Student: The target is a transposase IS3/IS911 family protein from Bacillota: MRIKGVRKNLTLEDRVEVVKHYLEISRDYSETAIKFEVSYQQVYQWVQKYNKFGVDGLIDRRGKRKAEDELTEVEKLKLNIKLLEAKNRRIELENAFLKKLNELEGV

The starting binder is this nanobody, numbered sequentially along the chain: QVQLVESGGGLVQAGGSLRLSCVVSGSVSNPIAMGWYRQAPGKQRELVAAITVSGITLYVDSVKGRFTISKDNAKKTVYLQMNSLKPEDTADYFCNLTYGPDLRNGVWGQGTQVTVSS

This is the structural model for those sequences.
Amino acid sequence: MRIKGVRKNLTLEDRVEVVKHYLEISRDYSETAIKFEVSYQQVYQWVQKYNKFGVDGLIDRRGKRKAEDELTEVEKLKLNIKLLEAKNRRIELENAFLKKLNELEGV
Amino acid sequence: QVQLVESGGGLVQAGGSLRLSCVVSGSVSNPIAMGWYRQAPGKQRELVAAITVSGITLYVDSVKGRFTISKDNAKKTVYLQMNSLKPEDTADYFCNLTYGPDLRNGVWGQGTQVTVSS
């Protein structure tokens, strides 16, 4: 248990799961922050960095991140695919909603 | 808890333009889409336009080419730009937010009146 610096040290995979939840499910920085026990600012920044740089924007380059800097391109690609699949499932949900809405209103 | 507040309605001559705004206060988990609906006196509420969280839009045929739905995520606002207005567009306009896996409408605003004079 840490008394100072109350936030957890998160792995890249943890940060990917945070961004995945935001993009696919929540679209709410506060809900996501509460769910994953991180700060609002962390969720906001990770989402902004992911939108701009993909998984590379989530890599922590400070002292603990030496292992993250050593990720292979294949490992980075797998994480990018995971997030792209989440976005695709979200888009499929939205298209299904619009199709139903059009059917109901098109009568 | 979440609330929707519409604004921008008013009286306008046929051929004119208005821009409606719908401000969202609070938040919901799993938002799907926001939409504009309208209800003329004595008629059922009908869809006008919808926009999903990812930005996919839908318009009913009667407003295509004249109305544009858009959003500003930073302001938590959804807009309806209404151009080339006709007397038939006269109605109360309502904003809606749909969320969760249920495809039914979730939250409604109180409405804003649009009156188009000939």
């Amino acid at each position: 248990m840490r008394i100072k610096g109350v936030r957890k040290n998160l792995t890249l995979e943890d940060r990917v799961e945070v961004v995945k939840h935001y993009l696919e499910i929540s679209r709410d920085y506060s809900e996501t922050a509460i769910k994953f026990e991180v700060s609002y600012q962390q969720v906001y920044q990770w989402v902004q960095k992911y939108n701009k740089f993909g998984v590379d924007g989530l890599i922590d380059r400070r002292g603990k991140r030496k292992a993250e800097d050593e990720l292979t391109e294949v490992e980075k690609l797998k994480l990018n695919i995971k997030l792209l699949e989440a976005k695709n499932r979200r888009i499929e949900l939205e298209n299904a909603f619009l199709k139903k809405l059009n059917e109901l209103e098109g009568v | 808890q979440v609330q929707l507040v519409e604004s921008g309605g008013g009286l306008v001559q046929a051929g004119g333009s208005l821009r409606l705004s719908c401000v969202v206060s609070g938040s919901v988990s799993n938002p799907i889409a926001m939409g504009w609906y309208r209800q003329a006196p004595g008629k059922q509420r009908e869809l006008v336009a919808a926009i999903t969280v990812s930005g996919i839009t839908l318009y009913v045929d009667s407003v295509k080419g004249r109305f544009t739905i858009s959003k500003d995520n930073a302001k938590k606002t959804v807009y309806l730009q209404m151009n080339s207005l006709k007397p038939e567009d006269t109605a109360d306009y309502f904003c809606n937010l749909t969320y969760g896996p249920d495809l039914r409408n979730g939250v409604w605003g109180q409405g804003t009146q649009v009156t188009v004079s000939s």

Tutor: Every structure here, and every statement about binding, comes from computation rather than experiment.

Student: In the binder's CDR2, L58 packs against target L98, L101 and N102. What does L58→R do?

Tutor: The predicted effect is neutral, so the starting design stays. Arginine keeps only the L98 contact, while binder L103 picks up target A96. Its long stem can probably stand in for part of the leucine.

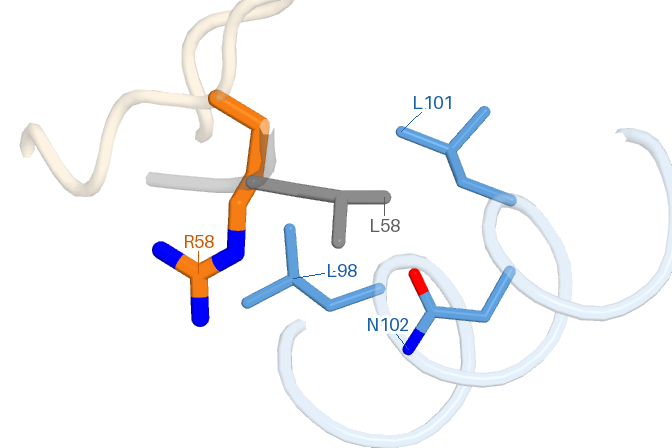
L58→R near target L98, L101 and N102, with the old side chain gray, the new one orange and target residues blue. The close-ups each come from a single predicted structure, whose polar contacts are dashed; only those that persist from model to model count as bonds in the text.

Student: And L58→Y, replacing that same leucine with a ring?

Tutor: Again no change is predicted, and the mutation is left out. Tyrosine packs on target L101 and E105 and hydrogen-bonds to E105, but gives up L98 and N102. It seems to trade one useful grip for another.

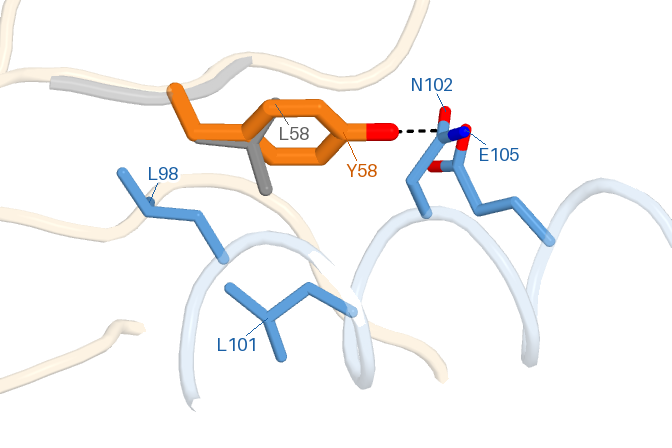
L58→Y near target L98, L101, N102 and E105, with the old binder laid onto the new pose.

Student: Binder P31, in CDR1, rests on target R27 and hydrogen-bonds through its backbone to R90. L103, in CDR3, touches target F97. What about P31→Q with L103→Y?

Tutor: This mutant is predicted to match the starting design, so neither is kept. Q31 loses R27 but holds the R90 bond, which needs no particular side chain. Y103 stays on F97 and reaches target K100, to no apparent net benefit.

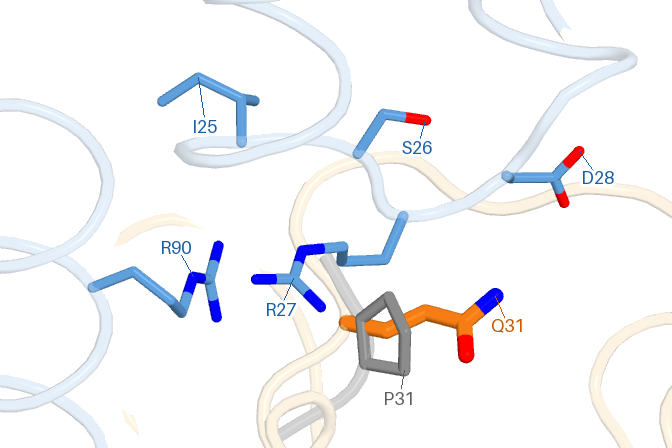
P31→Q near target S26, R27 and R90.

Student: Suppose L58→R is paired with L103→M, changing the leucines on target L98 and F97.

Tutor: That gives a predicted gain and becomes the best design so far. R58 lies along target L98, L101 and V107, M103 covers A96 and F97, and binder framework residue L47 also reaches V107. Since L58→R alone was neutral, the methionine probably matters, by itself or in combination. Its flexible, nonpolar chain may fit this face of the helix better.

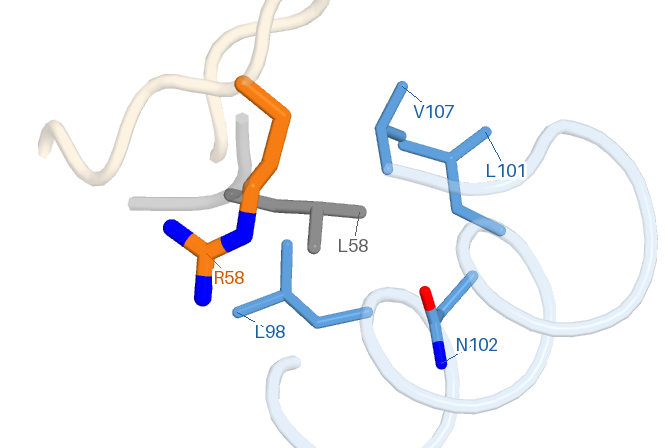
L58→R near target L98, L101, N102 and V107.

Student: In CDR2, I56 packs on target L98, and R58 now spans L98, L101 and V107. How do I56→M and R58→G fare together?

Tutor: They bring a large predicted loss and are dropped. M56 moves to target E94 and N95, and G58 scarcely reaches L98. Uncovering that hydrophobic stretch is a likely cause, though the two mutations cannot be separated.

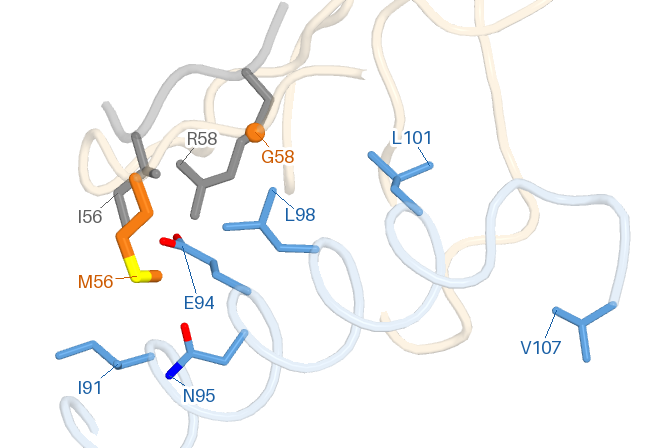
I56→M and R58→G near target E94, N95, L98, L101 and V107.

Student: Binder S27, in CDR1, only brushes target D28 and E31 in the best design so far. What happens with S27→R?

Tutor: The predicted effect is negative, so serine stays. Despite the acidic neighbors, arginine finds no lasting contact. Binder N30 loses its backbone bond to target I25, and binder P31 and I32 lose packing on S26 and E94. The larger residue may unsettle the loop.

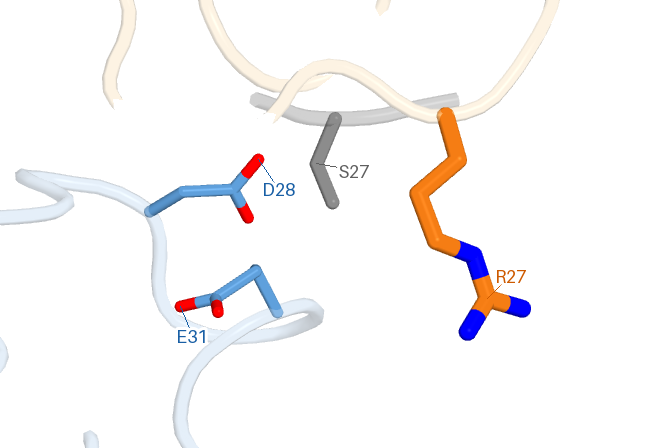
S27→R near target D28 and E31.

Student: Binder N30 hydrogen-bonds to the backbone of target E24 and I25, while P31 packs on S26 and R27 and bonds to R90. What of N30→F with P31→G?

Tutor: The predicted loss is large, and both are discarded. The binder shifts, F30 makes no stable contact, and G31 retains only the backbone bond to R90. Binder R58 also leaves target V107. A bulky ring beside a flexible glycine may disturb CDR1, but either mutation could be responsible.

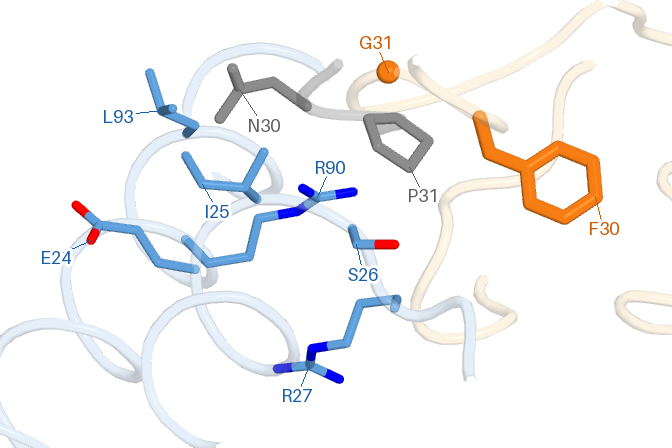
N30→F and P31→G near target E24, I25, S26, R27 and R90.

Student: Binder S54, in CDR2, hydrogen-bonds to target E94 through both its side chain and its backbone. What does S54→L do?

Tutor: It yields a predicted gain and joins R58 and M103 in the best design so far. Leucine keeps the backbone bond and packs against target R27, R90, I91 and E94. Those charged residues have nonpolar stems, which with I91 can cradle a leucine. That packing apparently outweighs losing the serine's hydroxyl bond and a salt bridge between binder K76 and target D28.

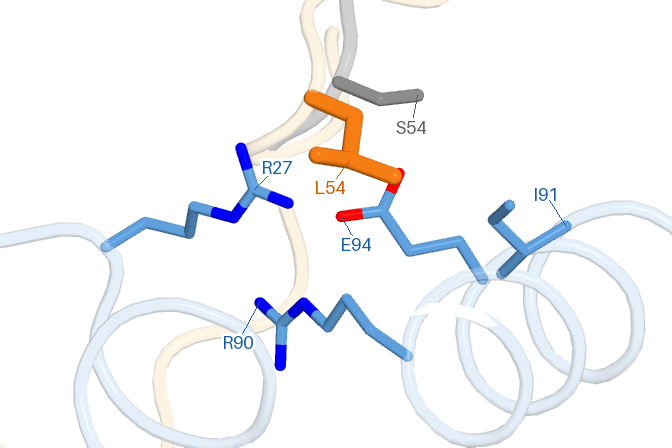
S54→L near target R27, R90, I91 and E94.

Student: Binder P31 now touches target S26 and bonds to R90, and T98, in CDR3, packs on target F97. What about P31→E with T98→N?

Tutor: No real difference is predicted, so neither carries forward. E31 preserves the backbone bond and N98 still meets F97. As with glutamine at 31, the R90 bond seems indifferent to the side chain, and the glutamate forms no salt bridge.

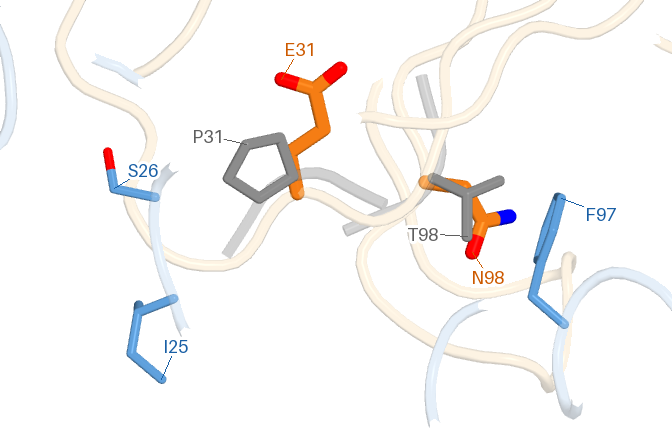
P31→E and T98→N near target I25, S26 and F97.

Student: Binder T52, in CDR2, hydrogen-bonds to target E94 and packs on E94 and L98. How does T52→W fare?

Tutor: The predicted effect is strongly negative, and threonine stays. The mutant cannot be placed reliably on the target, so there are no new contacts to read. Tryptophan probably overfills a tight site, and it lacks the hydroxyl that suits E94.

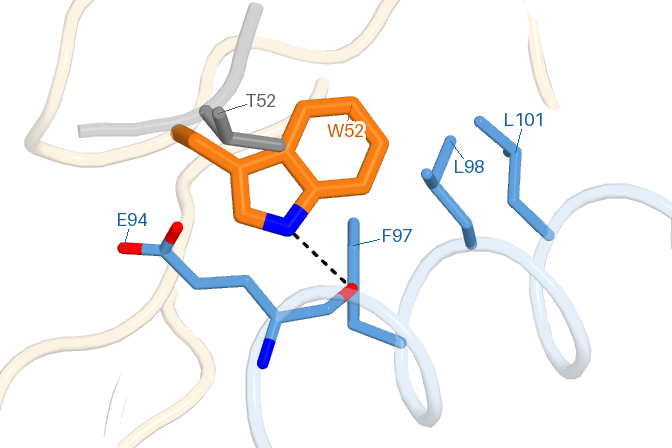
T52→W near target E94, F97, L98 and L101.

Student: Binder N30 now just grazes target I25, and L54 sits among R27, R90, I91 and E94. What follows from N30→W with L54→K?

Tutor: A large predicted loss, so both are left behind. W30 packs on target R27 and makes backbone bonds to S26 and R90, but K54 hardly touches E94. The binder shifts, and its L47 loses target L101, E105 and V107. Lysine may sit poorly between two arginines, although the tryptophan could also drive the shift.

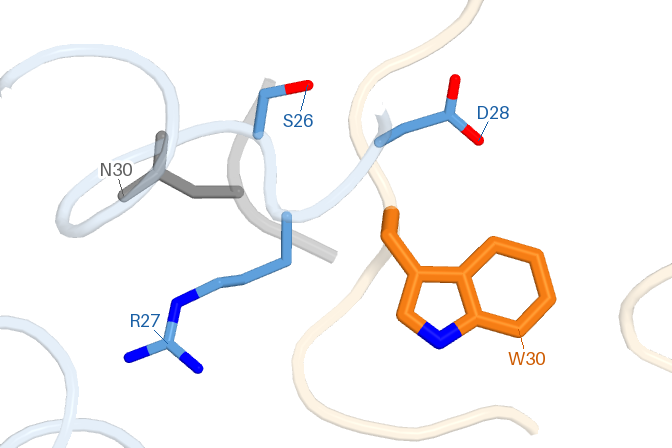
N30→W near target S26, R27 and D28, with the old binder laid onto the new pose.

Student: Take T52→R, at the threonine on target E94 and L98, together with Y59→F, at a CDR2 residue that skims target V107.

Tutor: This mutant shows a large predicted loss, with no trustworthy binding position, and is set aside. Arginine could in principle pair with E94, but may be too big here, like tryptophan. A contribution from Y59→F cannot be excluded.

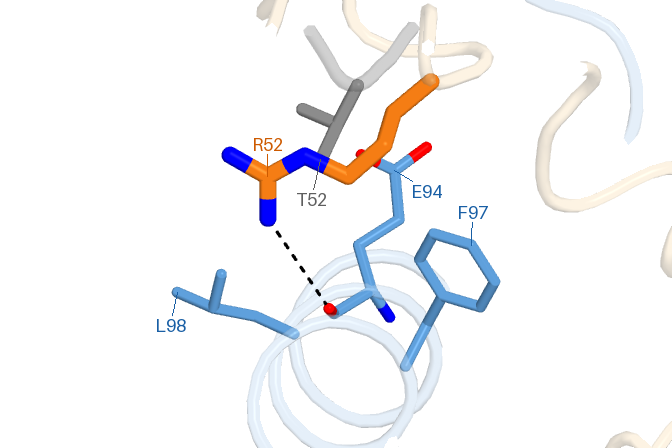
T52→R near target E94, F97 and L98.

Student: Binder A50, in CDR2, scarcely reaches target L101, and T98 lies against target F97. What do A50→L and T98→V do?

Tutor: The predicted effect is positive, and both enter the best design so far. L50 packs on F97 and L101, V98 stays on F97, and binder V53 gains target S26. Leucine plausibly fills space that alanine left empty, while valine offers the ring a methyl in place of a hydroxyl. Neither appears alone, so the gain belongs to the pair.

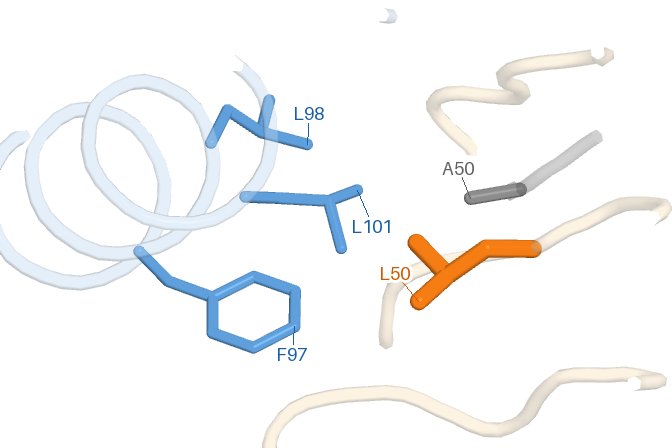
A50→L near target F97, L98 and L101.

Student: Binder G106, in CDR3, has no consistent contact with the target. What about G106→S?

Tutor: Predicted binding is unchanged, and glycine stays. Serine makes no lasting contact either, so the position probably lies too far away to matter.

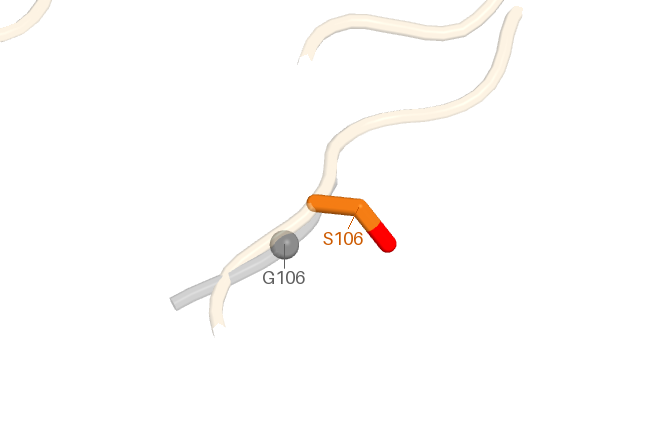
G106→S, with no target residue close enough to be drawn.

Student: Binder T52 still holds target E94 and L98. Its neighbor V53 packs on S26, R27 and R90 and makes a backbone bond to E94. What happens with T52→H and V53→Y?

Tutor: The result is a large predicted loss, and neither is kept. No dependable complex emerges. Every mutant with a larger residue at 52 behaves this way, which suggests crowding, though tyrosine at 53 may add to it.

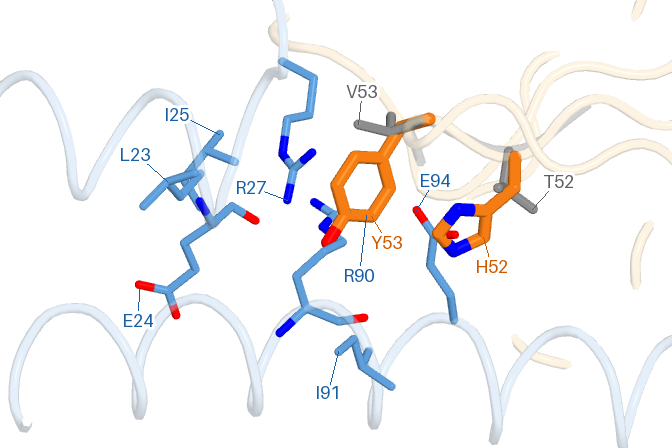
T52→H and V53→Y near target R27, R90, I91 and E94, with the mutant laid onto the earlier design's pose.

Student: In CDR1, binder S29 and N30 each touch target I25 only lightly. How do S29→L and N30→V fare?

Tutor: Their predicted effect is neutral, so they are not adopted. L29 finds no steady partner, while V30 packs on target I25, S26 and E31. That may be offset elsewhere, since binder P31 loses its bond to R90, L47 leaves E105 and T52 leaves L98.

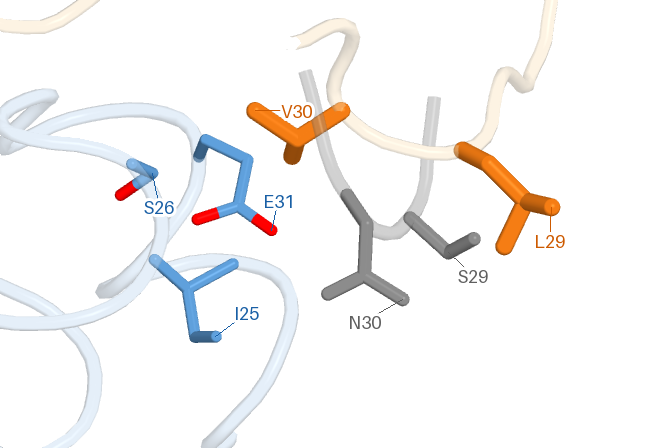
S29→L and N30→V near target I25, S26 and E31.

Student: Which design is best overall?

Tutor: The one carrying A50→L, S54→L, L58→R, T98→V and L103→M. It shows a large predicted gain over the start, and its interface is modelled with confidence: QVQLVESGGGLVQAGGSLRLSCVVSGSVSNPIAMGWYRQAPGKQRELVALITVLGITRYVDSVKGRFTISKDNAKKTVYLQMNSLKPEDTADYFCNLVYGPDMRNGVWGQGTQVTVSS

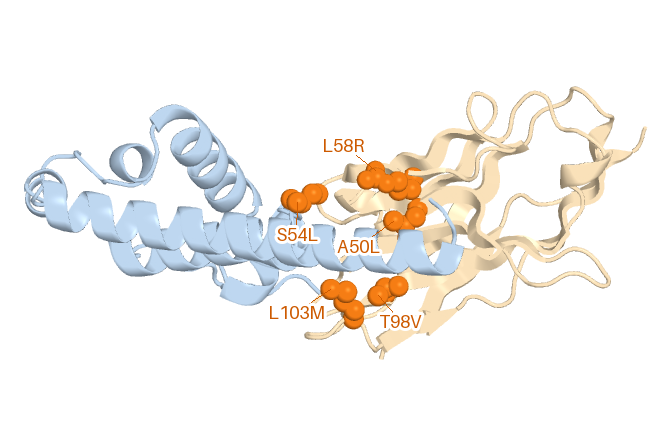
The whole final complex, with the target pale blue, the binder pale orange and the side chains that differ from the start as orange spheres.

Student: So what does this target want from a binder?

Tutor: The predictions favor nonpolar cover along the target helix from R90 to E105. Target F97 is central, surrounded by binder I32, A33, L50, V98 and M103. Binder L47 and L50 cover target L101, and I56 and R58 cover L98. Position 58 accepts leucine, tyrosine or arginine, so a substantial side chain seems to matter more than charge.

Target E94 is the polar anchor, bonded by binder T52 and the backbone at 53 and 54. The predictions favor keeping the small threonine at 52 and valine at 53, with leucine at 54 to pack against target R27, R90 and I91.

They argue against large residues at 52 and arginine at 27. Glycine at 31 or 58, aromatic residues at 30 and lysine at 54 also warrant caution, though each appears only in a double mutant with a predicted loss.